# A minibinder against a Mesorhizobium DUF3616 protein

The target is a DUF3616 domain-containing protein from an unclassified Mesorhizobium.

Target sequence, possibly one domain of the protein: MSFLDLGSLAICDLSQNGTDIFIIAGLVGDAMGPFRLYRWKPDVTPLIQHPEKLYDWPTGSEKPEGLCFLERNGKPGHLIVYDRPDESRIEGSAYAADWMATD

Starting binder sequence: NEEDEEVYVVIKIVPNSKFSTGPSTTLQLIITALAKKEAKGAQKPTKPLKRMLLKVLKHLAKKNPAMKKVLKKLKKQ

Predicted complex (target, then binder):
């Protein structure tokens, strides 16, 4: 059993790519942030694990709610979708998602 | 008539330079249902992508009632 240090944030969503686990962390409910993206490389030894922080969404950002691995032009990365998205993201049968390279 | 035609929910992902957020790139996810004959060569979503598309379709269906039918078809797929 392992404990994750996410800076007092809860897990909102997970995505696994190989042995790495990517985590959207945030506050529960309708909280407006903070929201962060972490990469966790699970380690069987330490009781407390410290995932690597990859990104802080800016204050006032839309709440990220979904994370999905997507390779683009040979680069690993993730699609990100949002709860209560800004209306500009939605048009007919199309949704404007964000994509972040893993690096 | 309104019976189960063999249709597949498919996704097209294209760049969208109109919308940018910091270090990320914006991609347009275009979701449609195609008859099996028309879906030849199109890829079905993977299980992780399907999970994300269910979330996206919930938002699309609020503004576009036709997306409710697409959502139901994706759940069966």
């Amino acid at each position: 059993m392992s404990f994750l240090d996410l800076g007092s944030l809860a897990i909102c969503d997970l995505s696994q790519n190989g042995t790495d686990i990517f985590i959207i962390a945030g506050l529960v409910g309708d909280a407006m942030g903070p929201f962060r993206l972490y990469r966790w490389k699970p380690d069987v030894t330490p009781l407390i694990q410290h995932p690597e922080k990859l990104y802080d969404w800016p204050t006032g950002s839309e709440k990220p709610e979904g994370l999905c691995f997507l390779e683009r032009n040979g680069k690993p990365g993730h699609l990100i979708v949002y709860d209560r998205p800004d209306e500009s993201r939605i048009e007919g049968s199309a949704y404007a998602a964000d994509w972040m390279a893993t690096d | 008539n309104e019976e189960d035609e063999e249709v597949y929910v498919v996704i097209k992902i294209v760049p969208n330079s109109k919308f940018s957020t910091g270090p990320s790139t914006t991609l347009q996810l275009i979701i449609t249902a195609l008859a099996k004959k028309e879906a030849k060569g199109a890829q079905k979503p993977t299980k992780p992508l399907k999970r994300m598309l269910l979330k996206v379709l919930k938002h699309l269906a609020k503004k576009n009632p036709a997306m409710k039918k697409v959502l139901k078809k994706l759940k069966k797929q």

Nothing here has been assayed: the structures and all effects on binding are a model's predictions.

## The binder's first helix

The His59Tyr mutant performs about as well in silico as the starting design, which serves as the reference. In the binder's first helix, His59 hydrogen-bonds to the target's Glu65 and the backbone of Tyr82, and rests against Asp83 and Pro85. Tyrosine keeps the Glu65 bond and gives up the one to Tyr82, bonding instead to Asp83 and the backbone of Arg84. Either polar ring seems to suit this patch, and His59 stays.

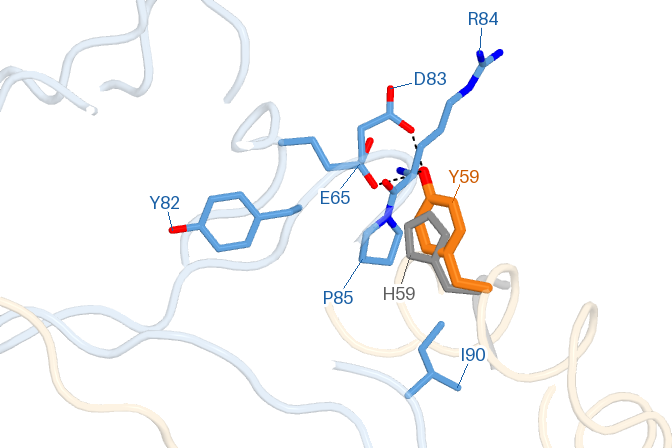
His59Tyr beside target Glu65, Tyr82, Asp83, Arg84 and Pro85, with the old side chain gray, the new one orange and target residues blue. Dashes in these pictures mark polar contacts in a single prediction; the text follows the consensus of the predictions, so the two can differ.

Lys63Arg, a turn farther along the helix, also leaves predicted binding essentially unchanged. The binder's lysine forms a salt bridge with the target's Glu87 and lies against Ile90. Arginine, likewise long and positively charged, does both and also presses against Glu87, but the change is not kept.

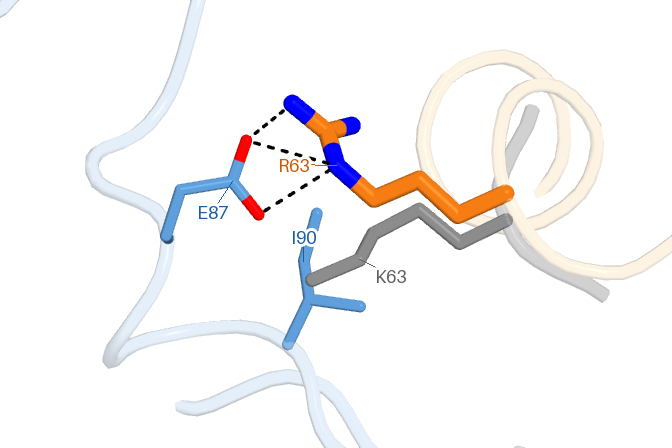
Lys63Arg with target Glu87 and Ile90.

Lys55Asn gives a poorer predicted binder. From the same helix, Lys55 reaches the target's Asp13 to form a salt bridge, and hydrogen-bonds to the backbone of Glu65. Asparagine still touches Glu65 but makes neither bond. A short, neutral side chain is probably a weaker match for this acidic patch, so the lysine remains.

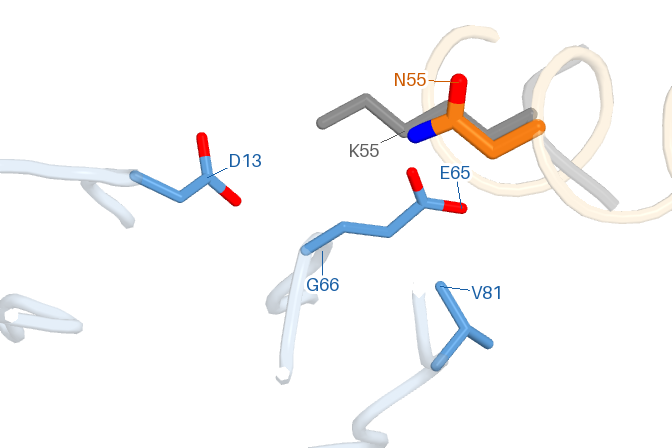
Lys55Asn near target Asp13, Glu65, Gly66 and Val81.

The Met52Leu mutant outperforms the reference in silico and takes its place. Binder position 52 faces a largely nonpolar surface formed by the target's Gly66, Leu67, Cys68, Leu79 and Val81, and both side chains touch all of these. The gain therefore comes with no new partner. Leucine is branched and less flexible than methionine, so it may fit more snugly or give up less freedom on binding.

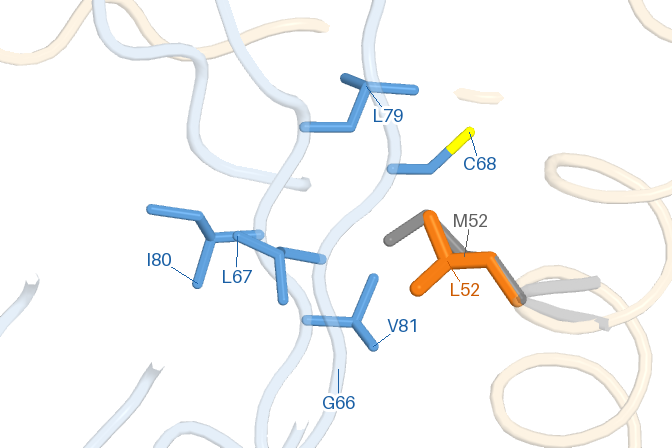
Met52Leu against target Gly66, Leu67, Cys68, Leu79 and Val81.

Adding Ala61Ile yields a better predicted binder, which becomes the reference. Neither alanine nor isoleucine makes lasting contact with the target from this helix position, and the binder's Asn64 even loses its hydrogen bond to the backbone of target Gly92. The contacts do not explain the gain, although a larger nonpolar side chain might steady the binder's own fold.

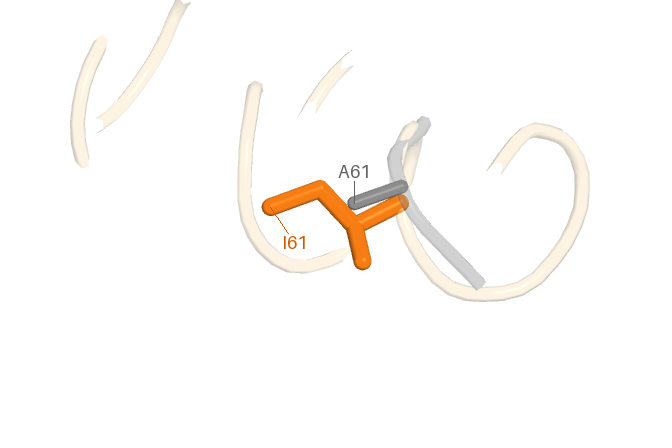
Ala61Ile, with no target residue near enough to be drawn.

## Strand, loops and helical core

The double mutant carrying Ile31Glu and Pro48Val underperforms in silico, and both changes are dropped. Ile31, in the binder's second strand, makes a backbone hydrogen bond with the target's Ser93, which glutamate fails to keep. Position 48, in the first helix, only grazes target Cys68 as either residue. The binder settles differently, and its Thr25 loses a backbone bond to target Trp99. Weakened strand pairing is a plausible cause, but the two changes cannot be judged separately.

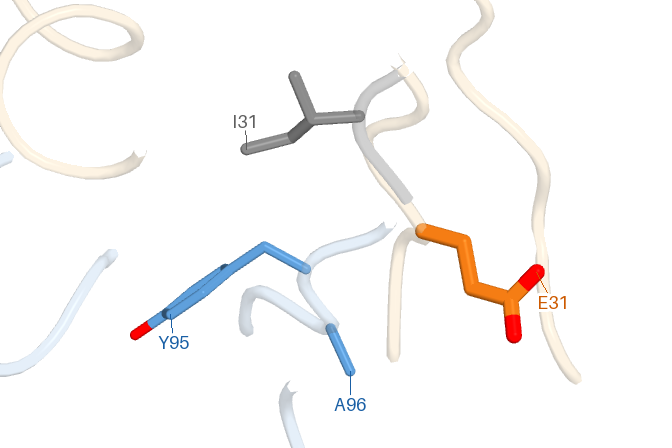
Ile31Glu near target Tyr95 and Ala96, with the old binder superimposed on the new pose.

With Lys36Glu, the mutant is neither a better nor a poorer predicted binder. This binder loop position has no persistent partner on the target with either side chain, which probably explains why reversing its charge matters so little. The reference keeps Lys36.

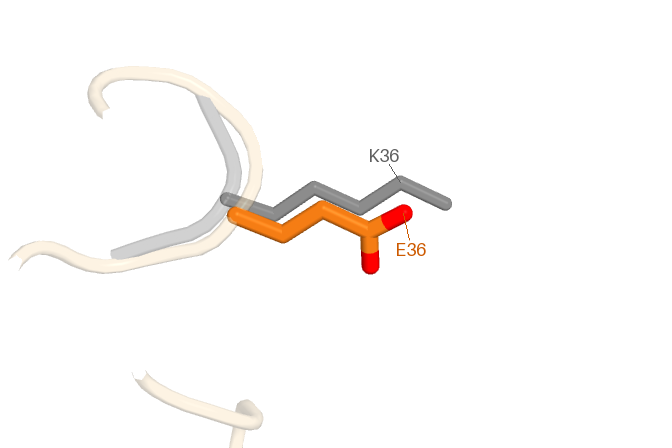
Lys36Glu, with no target residue within drawing range.

Leu52Phe underperforms the reference in silico. The ring touches every target residue that the binder's leucine does and reaches Ile80 as well, while the nearby binder residue Lys55 moves from target Glu65 to Val81. Since leucine fares better here than either methionine or phenylalanine, shape appears to count for more than reach, and a rigid ring may crowd the site. Leu52 is retained.

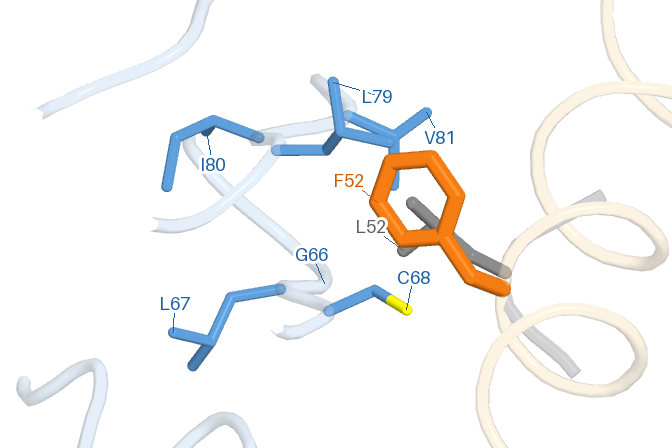
Leu52Phe among target Gly66, Leu67, Cys68, Leu79, Ile80 and Val81.

Pro23Tyr matches the reference in silico and is not adopted. In the loop leading into the binder's second strand, proline leans on the target's Tyr55, and tyrosine does the same. The larger ring finds no additional partner, which suggests that this spot has room for it without rewarding it.

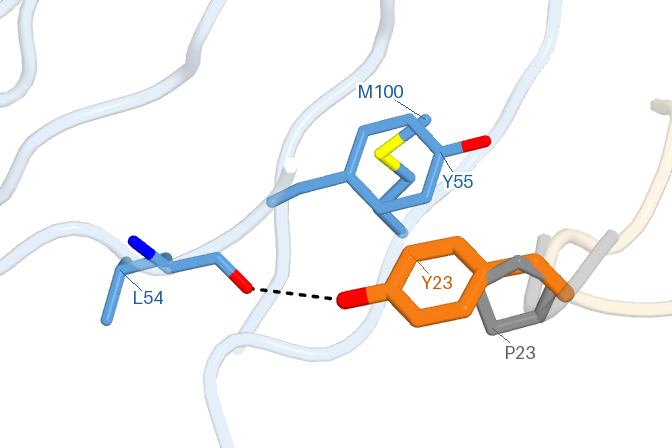
Pro23Tyr beside target Leu54, Tyr55 and Met100.

## Along the paired strand

Together, Asn16Asp and Ile30Thr make a better predicted binder, and this mutant is the new reference. Neither binder position is central to the interface. In a loop, Asn16 brushes the target's Ala96, whereas aspartate has no regular contact; in the second strand, residue 30 only skims Ser93 and Ala94 before and after.

The differences appear elsewhere. The binder's Lys18 gains a salt bridge with target Asp86 and a hydrogen bond to Ser88, and its Ile11 replaces Ile13 against target Leu70. The new loop contacts may account for the improvement, but neither change can be credited alone.

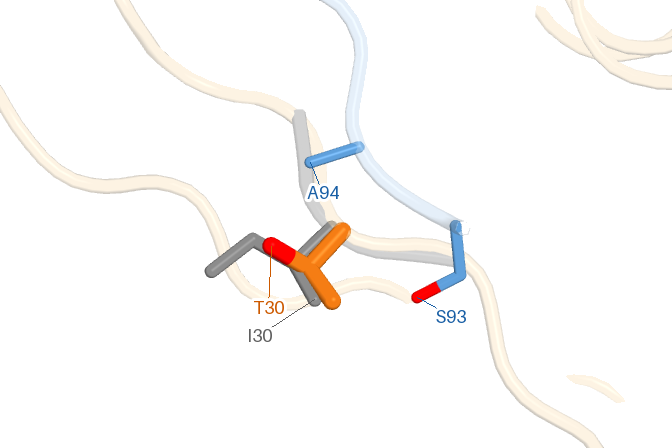
Ile30Thr next to target Ser93 and Ala94.

Leu29Met makes no clear difference to predicted binding, so leucine stays. This residue of the binder's second strand pairs through its backbone with the target's Tyr95, while its side chain meets Leu79 and Ala97. Methionine lets go of Ala97 but preserves the backbone bond and the nonpolar contact with Leu79, which may be the features that matter most.

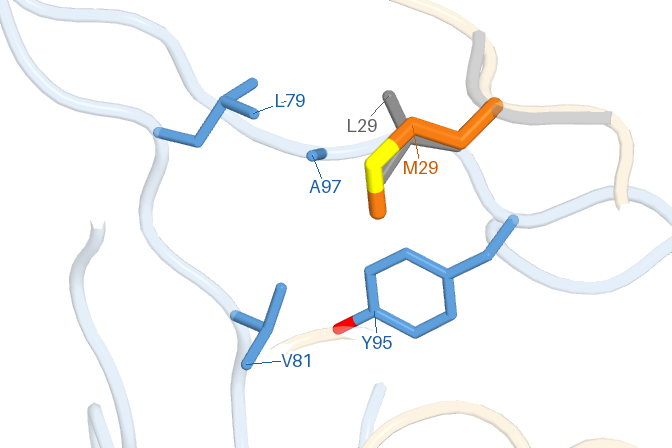
Leu29Met with target Leu79, Val81, Tyr95 and Ala97.

Thr26Trp, in the same strand, is a poorer predicted binder and is set aside. The small threonine sits against the target's Ala96. Tryptophan instead touches Leu37, Tyr55, Trp57, Ile80, Asp98 and Met100, and the binder as a whole is repositioned. Its Lys18 loses the bonds to target Asp86 and Ser88, and its Phe19 leaves Asp86. The bulky ring seems to win its broad contact at the expense of the fit elsewhere.

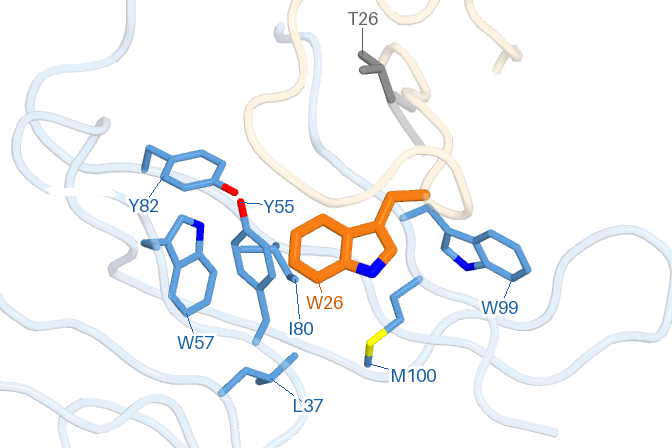
Thr26Trp near target Leu37, Tyr55, Trp57, Ile80 and Met100, with the old binder superimposed on the new pose.

## The rim of the interface

In silico, Lys63Phe is on a par with the reference. By this stage the binder's Lys63 hydrogen-bonds to the backbone of target Glu87, in place of the earlier salt bridge, and still touches Ile90. Phenylalanine cannot make that bond, but its ring lies against both residues. A positive charge therefore seems dispensable here, though Lys63 is kept.

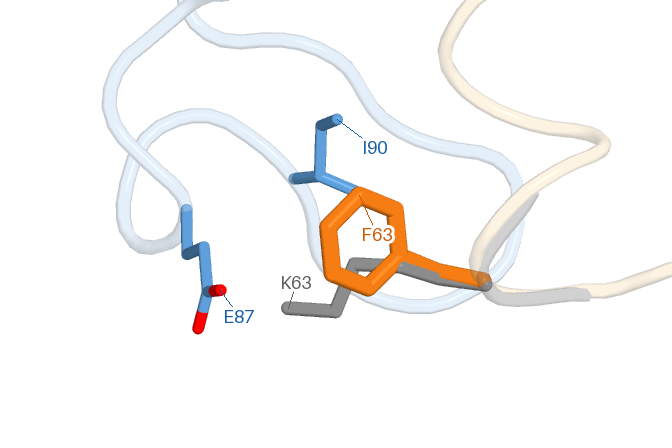
Lys63Phe with target Glu87 and Ile90.

Combining Pro23Phe with Met67Glu produces a poorer predicted binder, and neither is carried forward. In the reference, the binder's Pro23 touches target Tyr55 and Met100, whereas phenylalanine touches only Tyr55. In the binder's second helix, glutamate keeps methionine's contact with target Ser93 but brings a charge to a previously nonpolar position. The earlier tolerance of tyrosine at 23 casts some suspicion on Met67Glu, although that change is never tested alone.

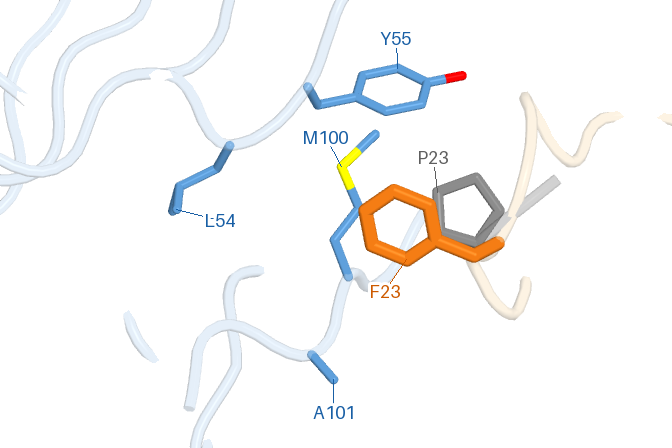
Pro23Phe near target Leu54, Tyr55, Met100 and Ala101.

The Gln28Arg mutant underperforms in silico. From the binder's second strand, arginine keeps glutamine's contact with the target's Ala94 and adds a salt bridge to Glu91. However, binder Lys18 loses its bonds to target Asp86 and Ser88, and Ile13 takes over from Ile11 against target Leu70. The new charge pair apparently fails to compensate, and Gln28 remains.

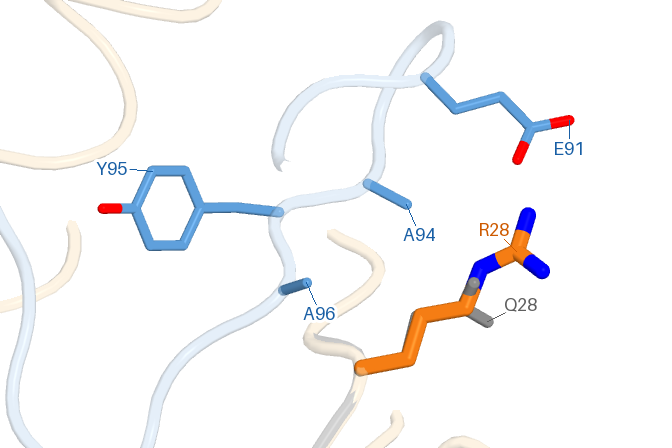
Gln28Arg with target Glu91, Ala94, Tyr95 and Ala96.

Ser24Leu is likewise a poorer predicted binder. In the reference, this loop serine just before the binder's second strand touches the target's Asp98, and leucine extends the contact to Tyr55 and Met100. Again the binder's Lys18 parts from target Asp86 and Ser88. A larger nonpolar group may be awkward beside the aspartate or may unsettle the loop, and the serine is retained.

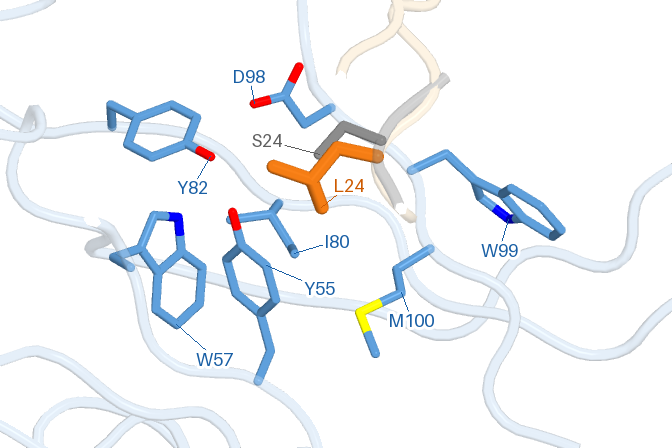
Ser24Leu near target Tyr55, Trp57, Asp98, Trp99 and Met100.

Lys63Met also underperforms the reference in silico and is discarded. Methionine maintains the contact with the target's Ile90 but has none with Glu87, and the bonds from binder Lys18 to target Asp86 and Ser88 disappear. Lysine, arginine and phenylalanine each engage both Glu87 and Ile90. Reaching both may thus matter more than charge, although the loss at Lys18 could also contribute.

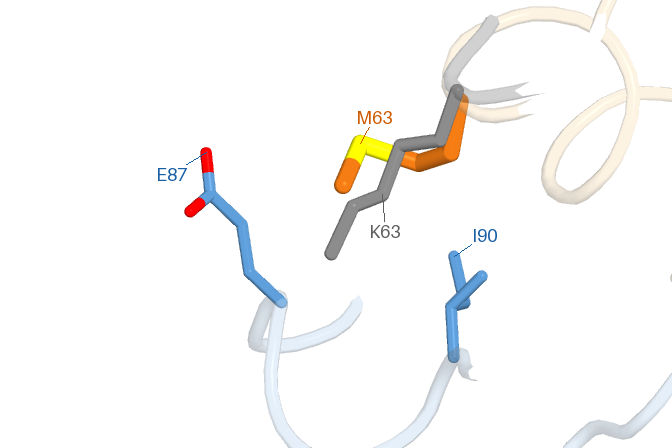
Lys63Met with target Glu87 and Ile90.

## The interface as a whole

The best design carries Asn16Asp, Ile30Thr, Met52Leu and Ala61Ile. It is a far better predicted binder than the starting design, and its interface is modelled with confidence.

Final binder sequence: NEEDEEVYVVIKIVPDSKFSTGPSTTLQLTITALAKKEAKGAQKPTKPLKRLLLKVLKHLIKKNPAMKKVLKKLKKQ

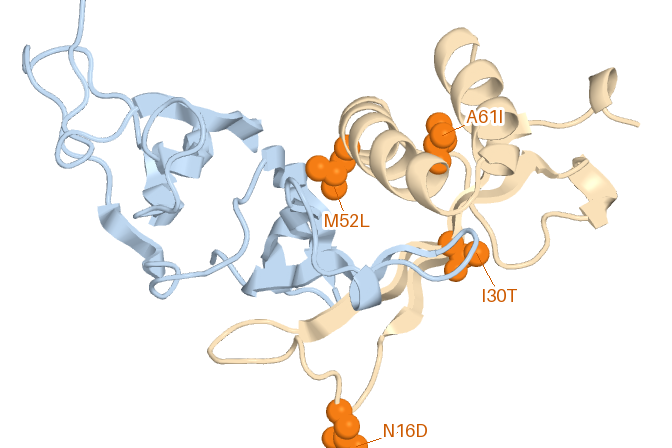
The whole final complex, with the target pale blue, the binder pale orange and the side chains that differ from the start as orange spheres.

The predictions favor a binder that pairs a strand with the target and lays a helix alongside. Binder residues Thr25, Leu27, Leu29 and Ile31 make backbone bonds to the target's Trp99, Ala97, Tyr95 and Ser93, respectively. Position 29 accepts leucine or methionine, while the small threonine is preferred to tryptophan at 26.

On the helix, the predictions favor a compact nonpolar side chain at 52, with leucine the best of those tried against the target's Gly66, Leu67, Cys68, Leu79 and Val81. The binder's Leu49, Val56 and Leu60, never varied, extend this nonpolar face. Around it, the acidic target surface is met by Arg51 at Asp13, and by Lys55 and a hydrogen-bonding ring, histidine or tyrosine, at 59 near Glu65. Binder position 63 does best with a side chain that reaches both Glu87 and Ile90. Away from the target, isoleucine is favored over alanine at 61, as is the pair Asp16 and Thr30 at the margin.

The predictions disfavor extra bulk at binder positions 24, 26 and 52, arginine at 28, asparagine at 55 and methionine at 63. Glutamate at 31 or 67 is suspect, though each is seen only alongside another change. Several poorer mutants gain a local contact while binder Lys18 loses its hold on target Asp86 and Ser88, so a new contact is best judged by what the rest of the interface gives up for it.